A tyrosine in a loop, with an aspartate next to it, marks the site on this target, a death-on-curing family toxin of a type II toxin-antitoxin system from Chloroflexota. The binder is an antibody Fv. All structures and binding effects described here come from computation, and none is measured.

Target sequence: MAINYLSQFDMLQIRTKLAAELREQFDVMNLNGLQSALAAPRQVVFGQELYPLLWDKAATLLTLLIRNHPFYDGNKRIAMLGVREFLRRNGWQLVVSHEEASAFTKGIVLGRNDVDEVKAWLQAHTHALQP

Starting Fv: VH: EVKLVESGGGLVKPGGSLKLSCAASGFSFSKYRMSWVRQSPEKRLEWVAEVLPNGIRKYYPDTVTGRFTISRDNAKNILYLEMSSLRSEDTAMYYCTRALPEKGDDRSFGYWGQGTLVTVSA VL: DILLTQSPASLSASVGETVTITCRASENIDDDLAWYQQKQGKSPQLLVYNADELAEGVPSRFSGSGSDTQFSLKINTLQPEDFGTYYCQHGFRRPLTFGGGTKLEIK

Folding the sequences together gives this model.
């Protein structure tokens, strides 16, 4: 099945919507970091996808959106909203409390969660959407 | 080692102006948002200015908006606070602060200078 | 603006005791709360960020906890060097605000 990836425009719209809600700006700090994070899920090495499964793609996306620090502020929240939208486009609903999401993304920032742990966490908190 | 050294404080009359400086060293200055925090004689702490790493976005609370201007010189590693229309309630120790490491969205004040005293008195 | 209310305003304790200081936010601030210690004549110093993360070099007898609107700083086995004033501060959104402080005095 074809994967529906996020574009830079999608991420900037998520940023703008959150910033308006919070009366913040969340301007782009590192555009290359944003673009790199969005490109990573489709990366190919030696003729093979580096992240072949949806869950590998989602985990890599979330991790890099946080670690690349693409915005001056709001990176954890924007990244979580981004991965939620990525999963939704691909038939999955992320169901997690605000508090749980905040605690988990804090772990990614602090280097406590590797990509495999991020993958497991996402799988544990998602459900298939009904057609 | 992170080092922040404020200067430029002093005694000024109401309505006057001052420009504070903060010399920064021991870190990649242009990567970090920088702030000014003041402490009143009553020991109340107040955030009064923030500037993002590129120097373009600046933020202030209502108490100082229109009177204070934060700026930075990334080539010289200096943070500034220009204060005008000073009032007696602006009397405080003014601290230069730097965020924690450039990861995540933490807005705590990780490193503080020794402060520079501003006294506004008739 | 988000108001932080600290309690108690002042507190006396003996060396070796365990003390707890609280900070209440007027609205949900997730875990975006920091704690500072200020000793007499010194600048504030960061103790805890993200509600429960110890800053570098801070002794393990300090711990932070809480989320949403209720936060605590706990000092186990109080030492003579721990007296001073403690402040909470939120980073959830601008303006960034501080609590009014808690003065900890040695009995």
């Amino acid at each position: 099945m074809a994967i529906n990836y996020l574009s830079q425009f999608d991420m900037l719209q998520i940023r703008t919507k959150l910033a308006a809600e919070l009366r913040e700006q969340f301007d782009v700090m590192n555009l290359n970091g944003l673009q790199s994070a969005l490109a990573a899920p489709r990366q190919v090495v030696f003729g093979q996808e580096l992240y072949p499964l949806l869950w590998d793609k989602a985990a890599t996306l979330l991790t890099l959106l946080i670690r690349n620090h693409p915005f001056y502020d709001g990176n954890k929240r924007i990244a979580m909203l981004g991965v939620r939208e990525f999963l939704r486009r691909n038939g999955w609903q992320l169901v997690v409390s605000h508090e749980e999401a905040s605690a988990f993304t804090k772990g990614i920032v602090l280097g406590r969660n590797d990509v495999d742990e991020v993958k497991a966490w996402l799988q544990a908190h998602t459900h298939a959407l009904q057609p | 080692e992170v080092k922040l050294v404020e200067s430029g404080g002093g005694l000024v009359k109401p309505g006057g102006s001052l420009k504070l400086s903060c010399a920064a060293s021991g870190f990649s200055f242009s990567k970090y948002r920088m702030s000014w925090v003041r402490q009143s004689p009553e020991k109340r702490l107040e955030w009064v200015a923030e500037v993002l790493p590129n120097g373009i976005r600046k933020y202030y609370p209502d108490t100082v908006t229109g009177r204070f201007t934060i700026s930075r010189d990334n080539a010289k590693n200096i943070l500034y606070l220009e204060m005008s229309s000073l009032r007696s309630e602006d009397t405080a120790m003014y601290y230069c602060t730097r965020a924690l490491p450039e990861k995540g969205d933490d807005r705590s004040f990780g490193y503080w200078g020794q402060g520079t005293l501003v006294t506004v008195s008739a | 603006d988000i108001l932080l209310t600290q309690s108690p305003a002042s507190l006396s304790a003996s060396v070796g005791e365990t003390v707890t200081i609280t900070c209440r936010a007027s609205e949900n601030i997730d875990d975006d709360l920091a704690w500072y210690q200020q000793k007499q004549g010194k600048s504030p110093q960061l103790l805890v960020y993200n509600a429960d993360e110890l800053a570098e070099g801070v002794p393990s007898r300090f711990s932070g906890s809480g989320s949403d609107t209720q936060f605590s700083l706990k000092i186990n086995t109080l030492q003579p060097e721990d007296f001073g004033t403690y402040y909470c501060q939120h980073g959830f959104r601008r303006p960034l605000t501080f609590g009014g402080g808690t003065k900890l005095e040695i009995k």

Binder residues carry H: for the heavy chain or L: for the light chain, and target residues have no prefix. Numbering is sequential along each chain and follows no antibody scheme.

In the starting model, CDR-H2 lies against that tyrosine, Tyr72, while H:Arg33, H:Arg107 and L:Arg94 form salt bridges with Asp73. CDR-H3 reaches Gly74 through Lys76, and acidic light-chain residues gather around Lys106 on a helix. Each mutant is built on, and compared with, the template, meaning the best design so far.

With H:K103G and L:F92Y, predicted binding is essentially unchanged. In CDR-H3, the lysine rests against Val109, whereas glycine only grazes His69. In CDR-L3, the phenylalanine hardly reaches Arg77, whereas tyrosine packs against Leu22 and Arg77 and hydrogen-bonds to Arg77 through its own backbone. A loss and a gain may cancel, or both may be minor. The template stays.

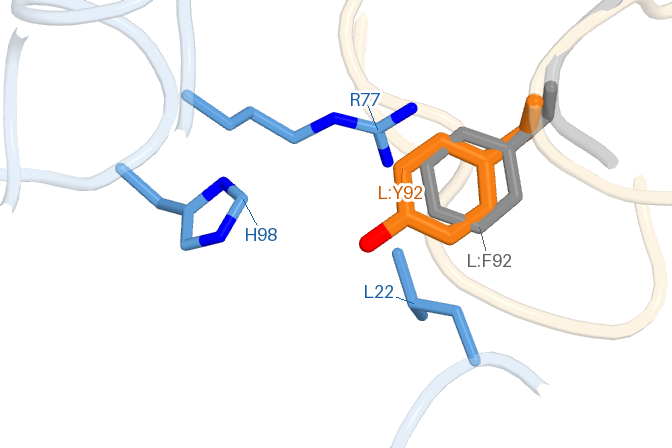
L:F92Y beside target Leu22, Arg77 and His98, with the old side chain gray, the new one orange and target residues blue. Throughout, dashed lines are the polar contacts of just the one model drawn; the description keeps to bonds found in a majority of the models.

The pair H:Y59I and L:E53N is predicted to weaken binding. No reliable pose emerges, so only the old contacts offer clues. H:Tyr59 merely brushes Gln25, but L:Glu53 in CDR-L2 lies against Lys106 and Leu110 and forms salt bridges with Lys106 and Arg112. Shorter, neutral asparagine cannot supply those bridges, a plausible cost. Neither substitution is kept.

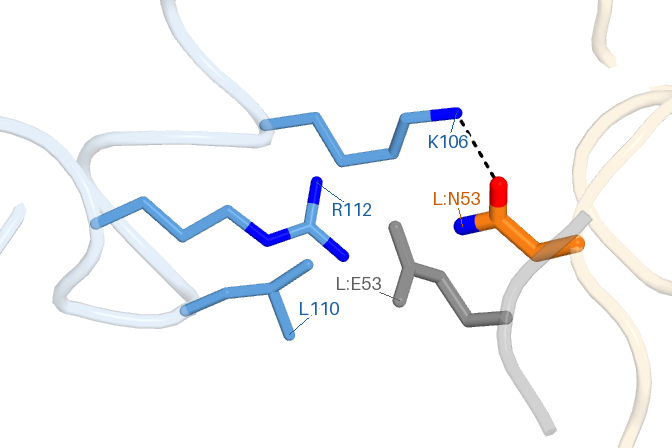
L:E53N with target Lys106, Leu110 and Arg112.

Combining L:Y49N with L:R93E reduces predicted binding and leaves the pose uncertain. Framework residue L:Tyr49 has no consistent target contact, and L:Arg93 in CDR-L3 sits near the like charge of Arg23. Reversing that charge looks attractive, although Glu24 is also close. The contacts do not explain the result, and the pair is dropped.

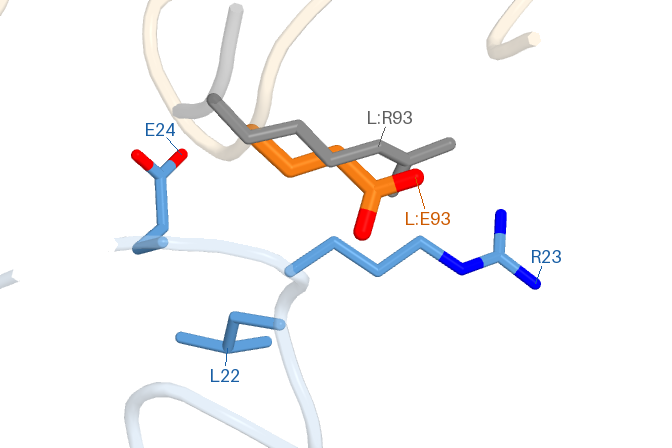
L:R93E with target Leu22, Arg23 and Glu24.

The modelled interface deteriorates with L:D30M and L:R94I, and the Fv cannot be placed with confidence. L:Asp30 in CDR-L1 hydrogen-bonds to His98, while L:Arg94 in CDR-L3 pairs with both Glu24 and Asp73. Hydrophobic side chains probably make poor partners for these polar groups. The template is retained.

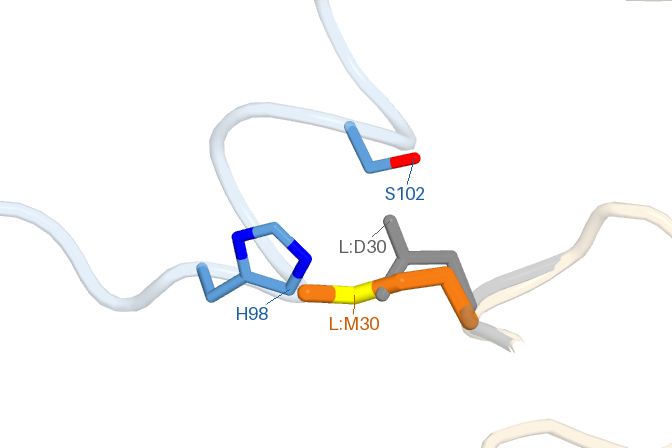
L:D30M laid onto the template's pose, with target His98 and Ser102.

Next come H:P53L and H:N54Y, for which predicted binding is reduced. In the template, the proline packs against Tyr72 and the asparagine hydrogen-bonds to it. Larger residues may crowd the ring or reshape CDR-H2, but there is no trustworthy pose to check. Both are discarded.

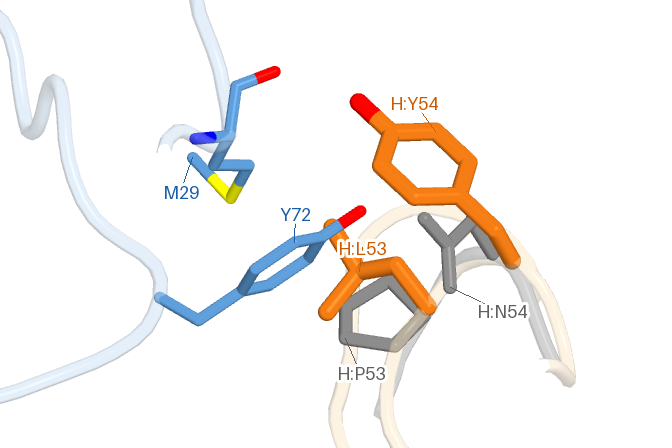
H:P53L and H:N54Y laid onto the template's pose, with target Met29 and Tyr72.

H:N54M together with L:D52Y is predicted to weaken binding, again without a dependable pose. Methionine lacks the amide that hydrogen-bonds to Tyr72, and tyrosine in CDR-L2 lacks the charge that pairs with Lys106. Either loss could be responsible, and the starting design remains the template.

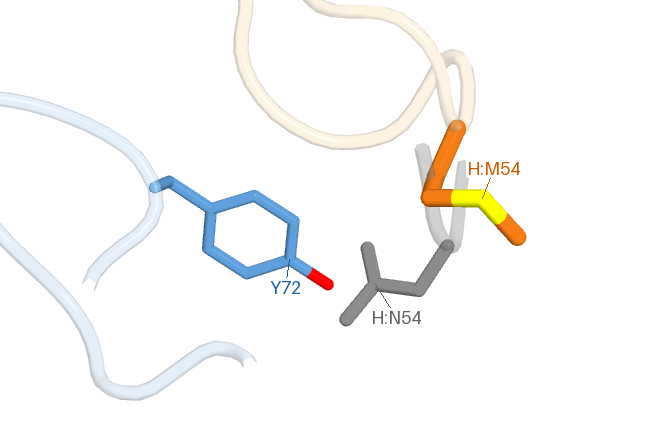
H:N54M with target Tyr72.

When L:D31N accompanies L:F92Y, predicted binding is improved. Position 31 in CDR-L1 exchanges a salt bridge with Lys106 for a hydrogen bond to Ser102. L:Tyr92 again settles against Leu22 and Arg77, and H:Arg107 now packs against Asp73. Lys106 still has L:Asp52 and L:Glu53 as partners, so another acid may be dispensable. Neither substitution is tested alone, and both enter the template.

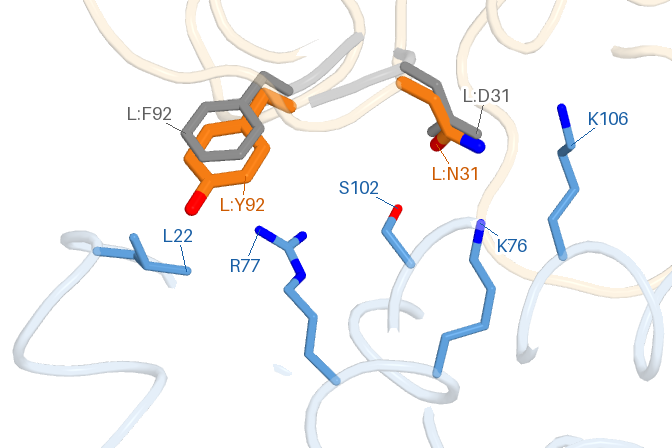
L:D31N and L:F92Y with target Leu22, Lys76, Arg77, Ser102 and Lys106.

With H:L52I and L:N50G, the modelled interface improves greatly. Isoleucine packs against Tyr72 as leucine does. Glycine in CDR-L2 gives up side-chain packing on Lys106 but keeps the backbone hydrogen bond to it. Nearby, hydrogen bonds shift, with L:Asp30 moving from His98 to Ser102, and H:Arg57 loses its bond to Gln25. Removing the side chain may let CDR-L2 fit the helix better, though the contacts do not account for so large a gain. This mutant becomes the template.

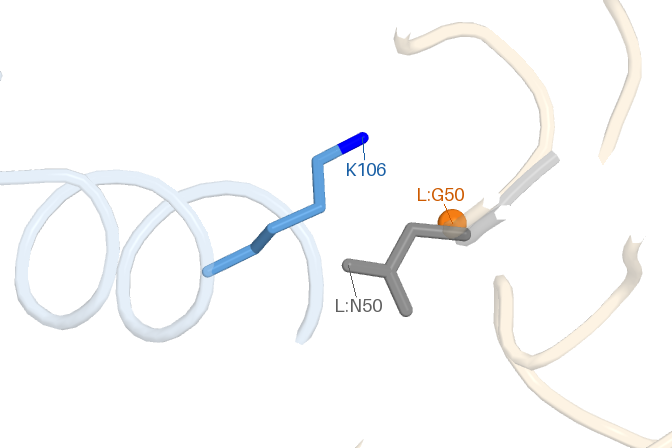
L:N50G with target Lys106.

The reversions L:N31D and L:G50N sharply reduce predicted binding. Aspartate regains the Lys106 salt bridge, and asparagine packs against that lysine, but the backbone hydrogen bond from position 50 disappears. H:Arg33 also loses its bond to the Tyr72 backbone. Because H:Ile52 and L:Tyr92 are still present, at least one of L:Asn31 and L:Gly50 evidently matters. Both stay in the template.

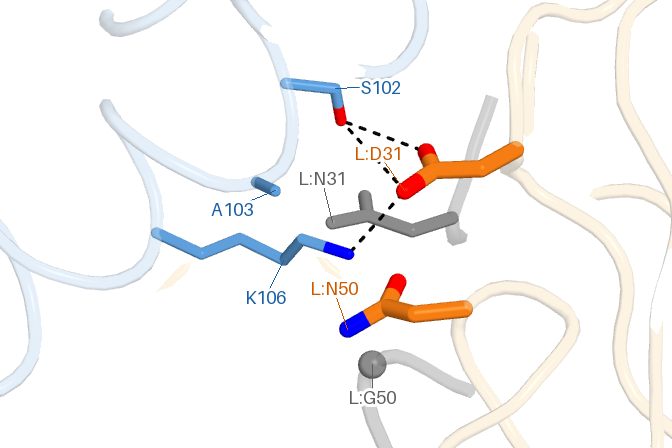
L:N31D and L:G50N with target Ser102, Ala103 and Lys106.

L:Y49H with L:Y92D is predicted to weaken binding severely, and no convincing pose is found. L:Tyr49 makes only glancing contact with Leu110, whereas L:Tyr92 covers Leu22 and Arg77. Aspartate could in principle pair with the arginine, but it probably cannot replace the ring's packing. The pair is set aside.

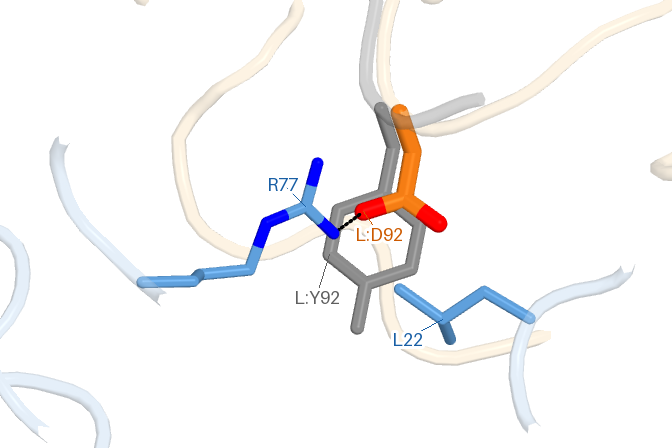
L:Y92D with target Leu22 and Arg77.

Under H:R33M and L:E53Q, the modelled interface deteriorates markedly. Methionine in CDR-H1 lies against Tyr72 but loses the arginine's hydrogen bond to its backbone. Glutamine keeps the Leu110 contact while surrendering the salt bridges with Lys106 and Arg112. L:Arg94 also releases Asp73. Since glutamine nearly matches glutamate in shape, charge may be what counts at L:Glu53, although H:R33M could explain the loss too. Neither is adopted.

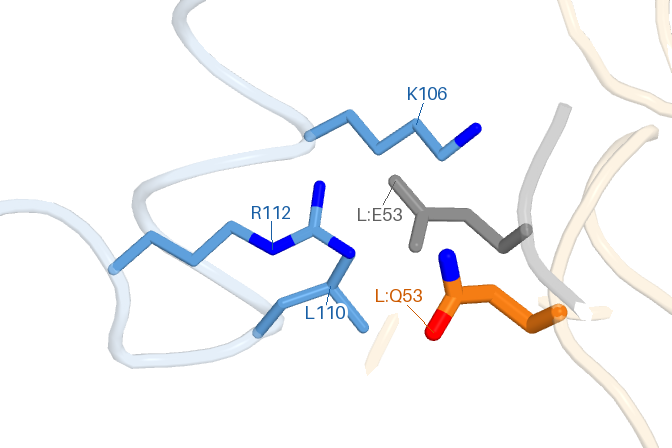
L:E53Q with target Lys106, Leu110 and Arg112.

The CDR-H3 substitutions H:G104N and H:D105H are predicted to strengthen binding. The aspartate hydrogen-bonds to the backbone of Gly74, Asn75 and Lys76, but sits near the like charge of Asp73. Histidine instead hydrogen-bonds to the Ile66 backbone and packs among Ile66, His69, Asn75, Lys76 and Val109. H:Asn104 only skims Val109 and loses the glycine's backbone bond to His69, while H:Glu102 gains one. Broader packing and less repulsion are likely reasons, and the two substitutions join the template together.

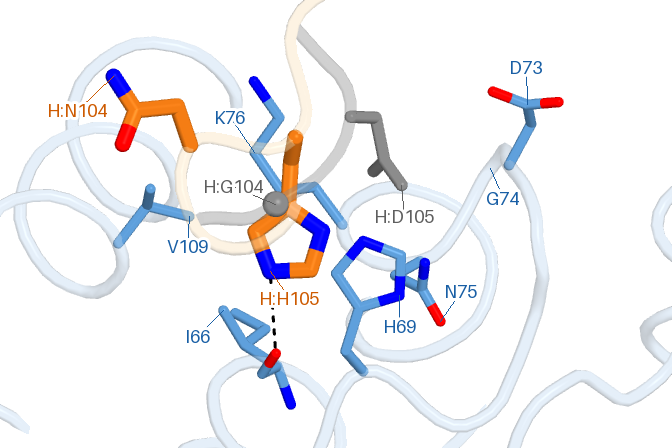
H:G104N and H:D105H with target Ile66, His69, Asp73, Gly74, Asn75, Lys76 and Val109.

For H:H105M and L:Y92S, predicted binding is greatly reduced. Methionine still touches Ile66, His69 and Asn75, but loses Lys76, Val109 and the hydrogen bond to Ile66. Serine retains the backbone bond to Arg77 without the packing on Leu22 and Arg77. One or both rings appear important, and the template keeps them.

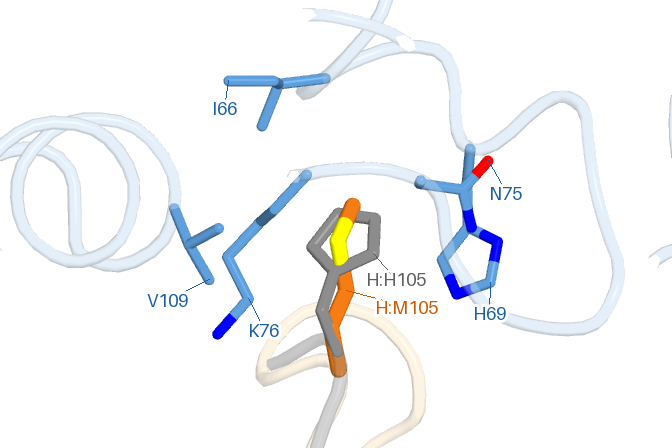
H:H105M with target Ile66, His69, Asn75, Lys76 and Val109.

Introducing H:R33F and H:E102D makes the modelled interface deteriorate steeply. Phenylalanine packs against Tyr72 but forfeits both the bond to its backbone and the salt bridge with Asp73. Aspartate in CDR-H3 loses the backbone bond to His69, and H:His105 loses its bond to Ile66. As with H:R33M, hydrophobic contact seems a poor exchange for arginine, though neither substitution is isolated. The template stands.

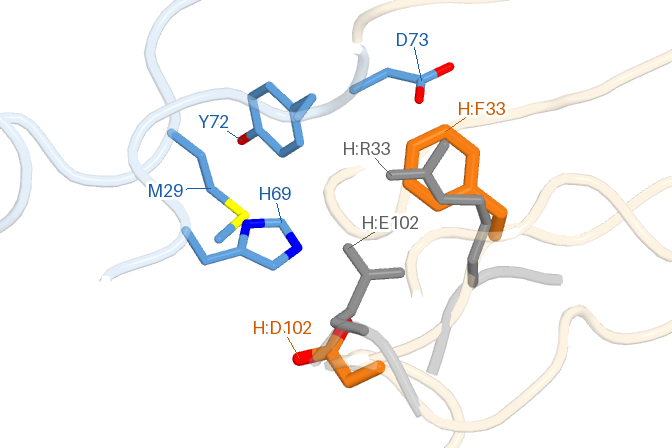
H:R33F and H:E102D with target Met29, His69, Tyr72 and Asp73.

H:I52L and H:R57H leave predicted binding about the same. Leucine keeps the packing on Tyr72. Histidine, also in CDR-H2, lies against Asp27 and Tyr72 without the arginine's salt bridge to Asp27, while H:Asn54 regains its hydrogen bond to Tyr72. This tolerance suggests, without proving, that the earlier large gain owes more to L:N50G than to H:L52I. The template is not replaced.

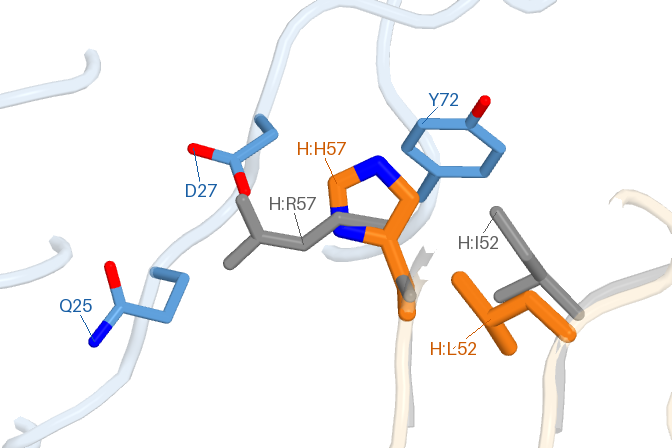
H:I52L and H:R57H with target Gln25, Asp27 and Tyr72.

The best design overall carries H:L52I, H:G104N, H:D105H, L:D31N, L:N50G and L:F92Y. Its predicted binding is greatly improved over the start, and its interface is modelled with confidence.

Final Fv: VH: EVKLVESGGGLVKPGGSLKLSCAASGFSFSKYRMSWVRQSPEKRLEWVAEVIPNGIRKYYPDTVTGRFTISRDNAKNILYLEMSSLRSEDTAMYYCTRALPEKNHDRSFGYWGQGTLVTVSA VL: DILLTQSPASLSASVGETVTITCRASENIDNDLAWYQQKQGKSPQLLVYGADELAEGVPSRFSGSGSDTQFSLKINTLQPEDFGTYYCQHGYRRPLTFGGGTKLEIK

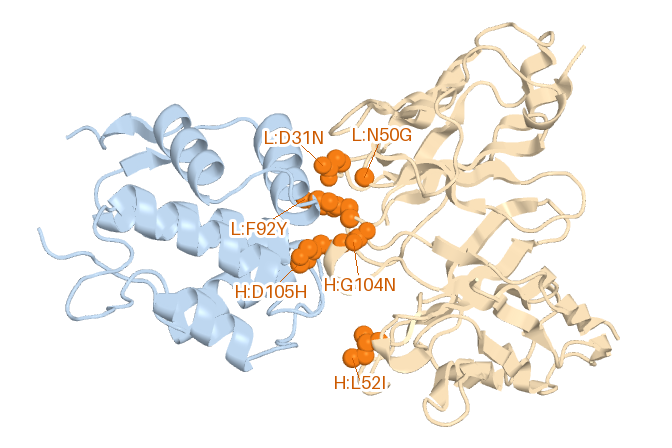
The final complex, with the target pale blue, the binder pale orange and side chains that differ from the start shown as orange spheres.

With the caution that every substitution is judged as part of a pair, the predictions favor arginines at H:33, H:107 and L:94 around Asp73 and Glu24, and an aliphatic residue at H:52 against Tyr72. They favor histidine at H:105, between Ile66, His69 and Val109, and tyrosine at L:92 over Leu22 and Arg77. Along the Lys106 helix, the preferred arrangement is neutral asparagine at L:31, glycine at L:50, and acids at L:52 and L:53. They argue against small residues at L:92, methionine at H:105, bulkier residues at H:54, neutralizing L:53, and replacing the charged contacts at H:33, L:30 or L:94 with hydrophobic ones.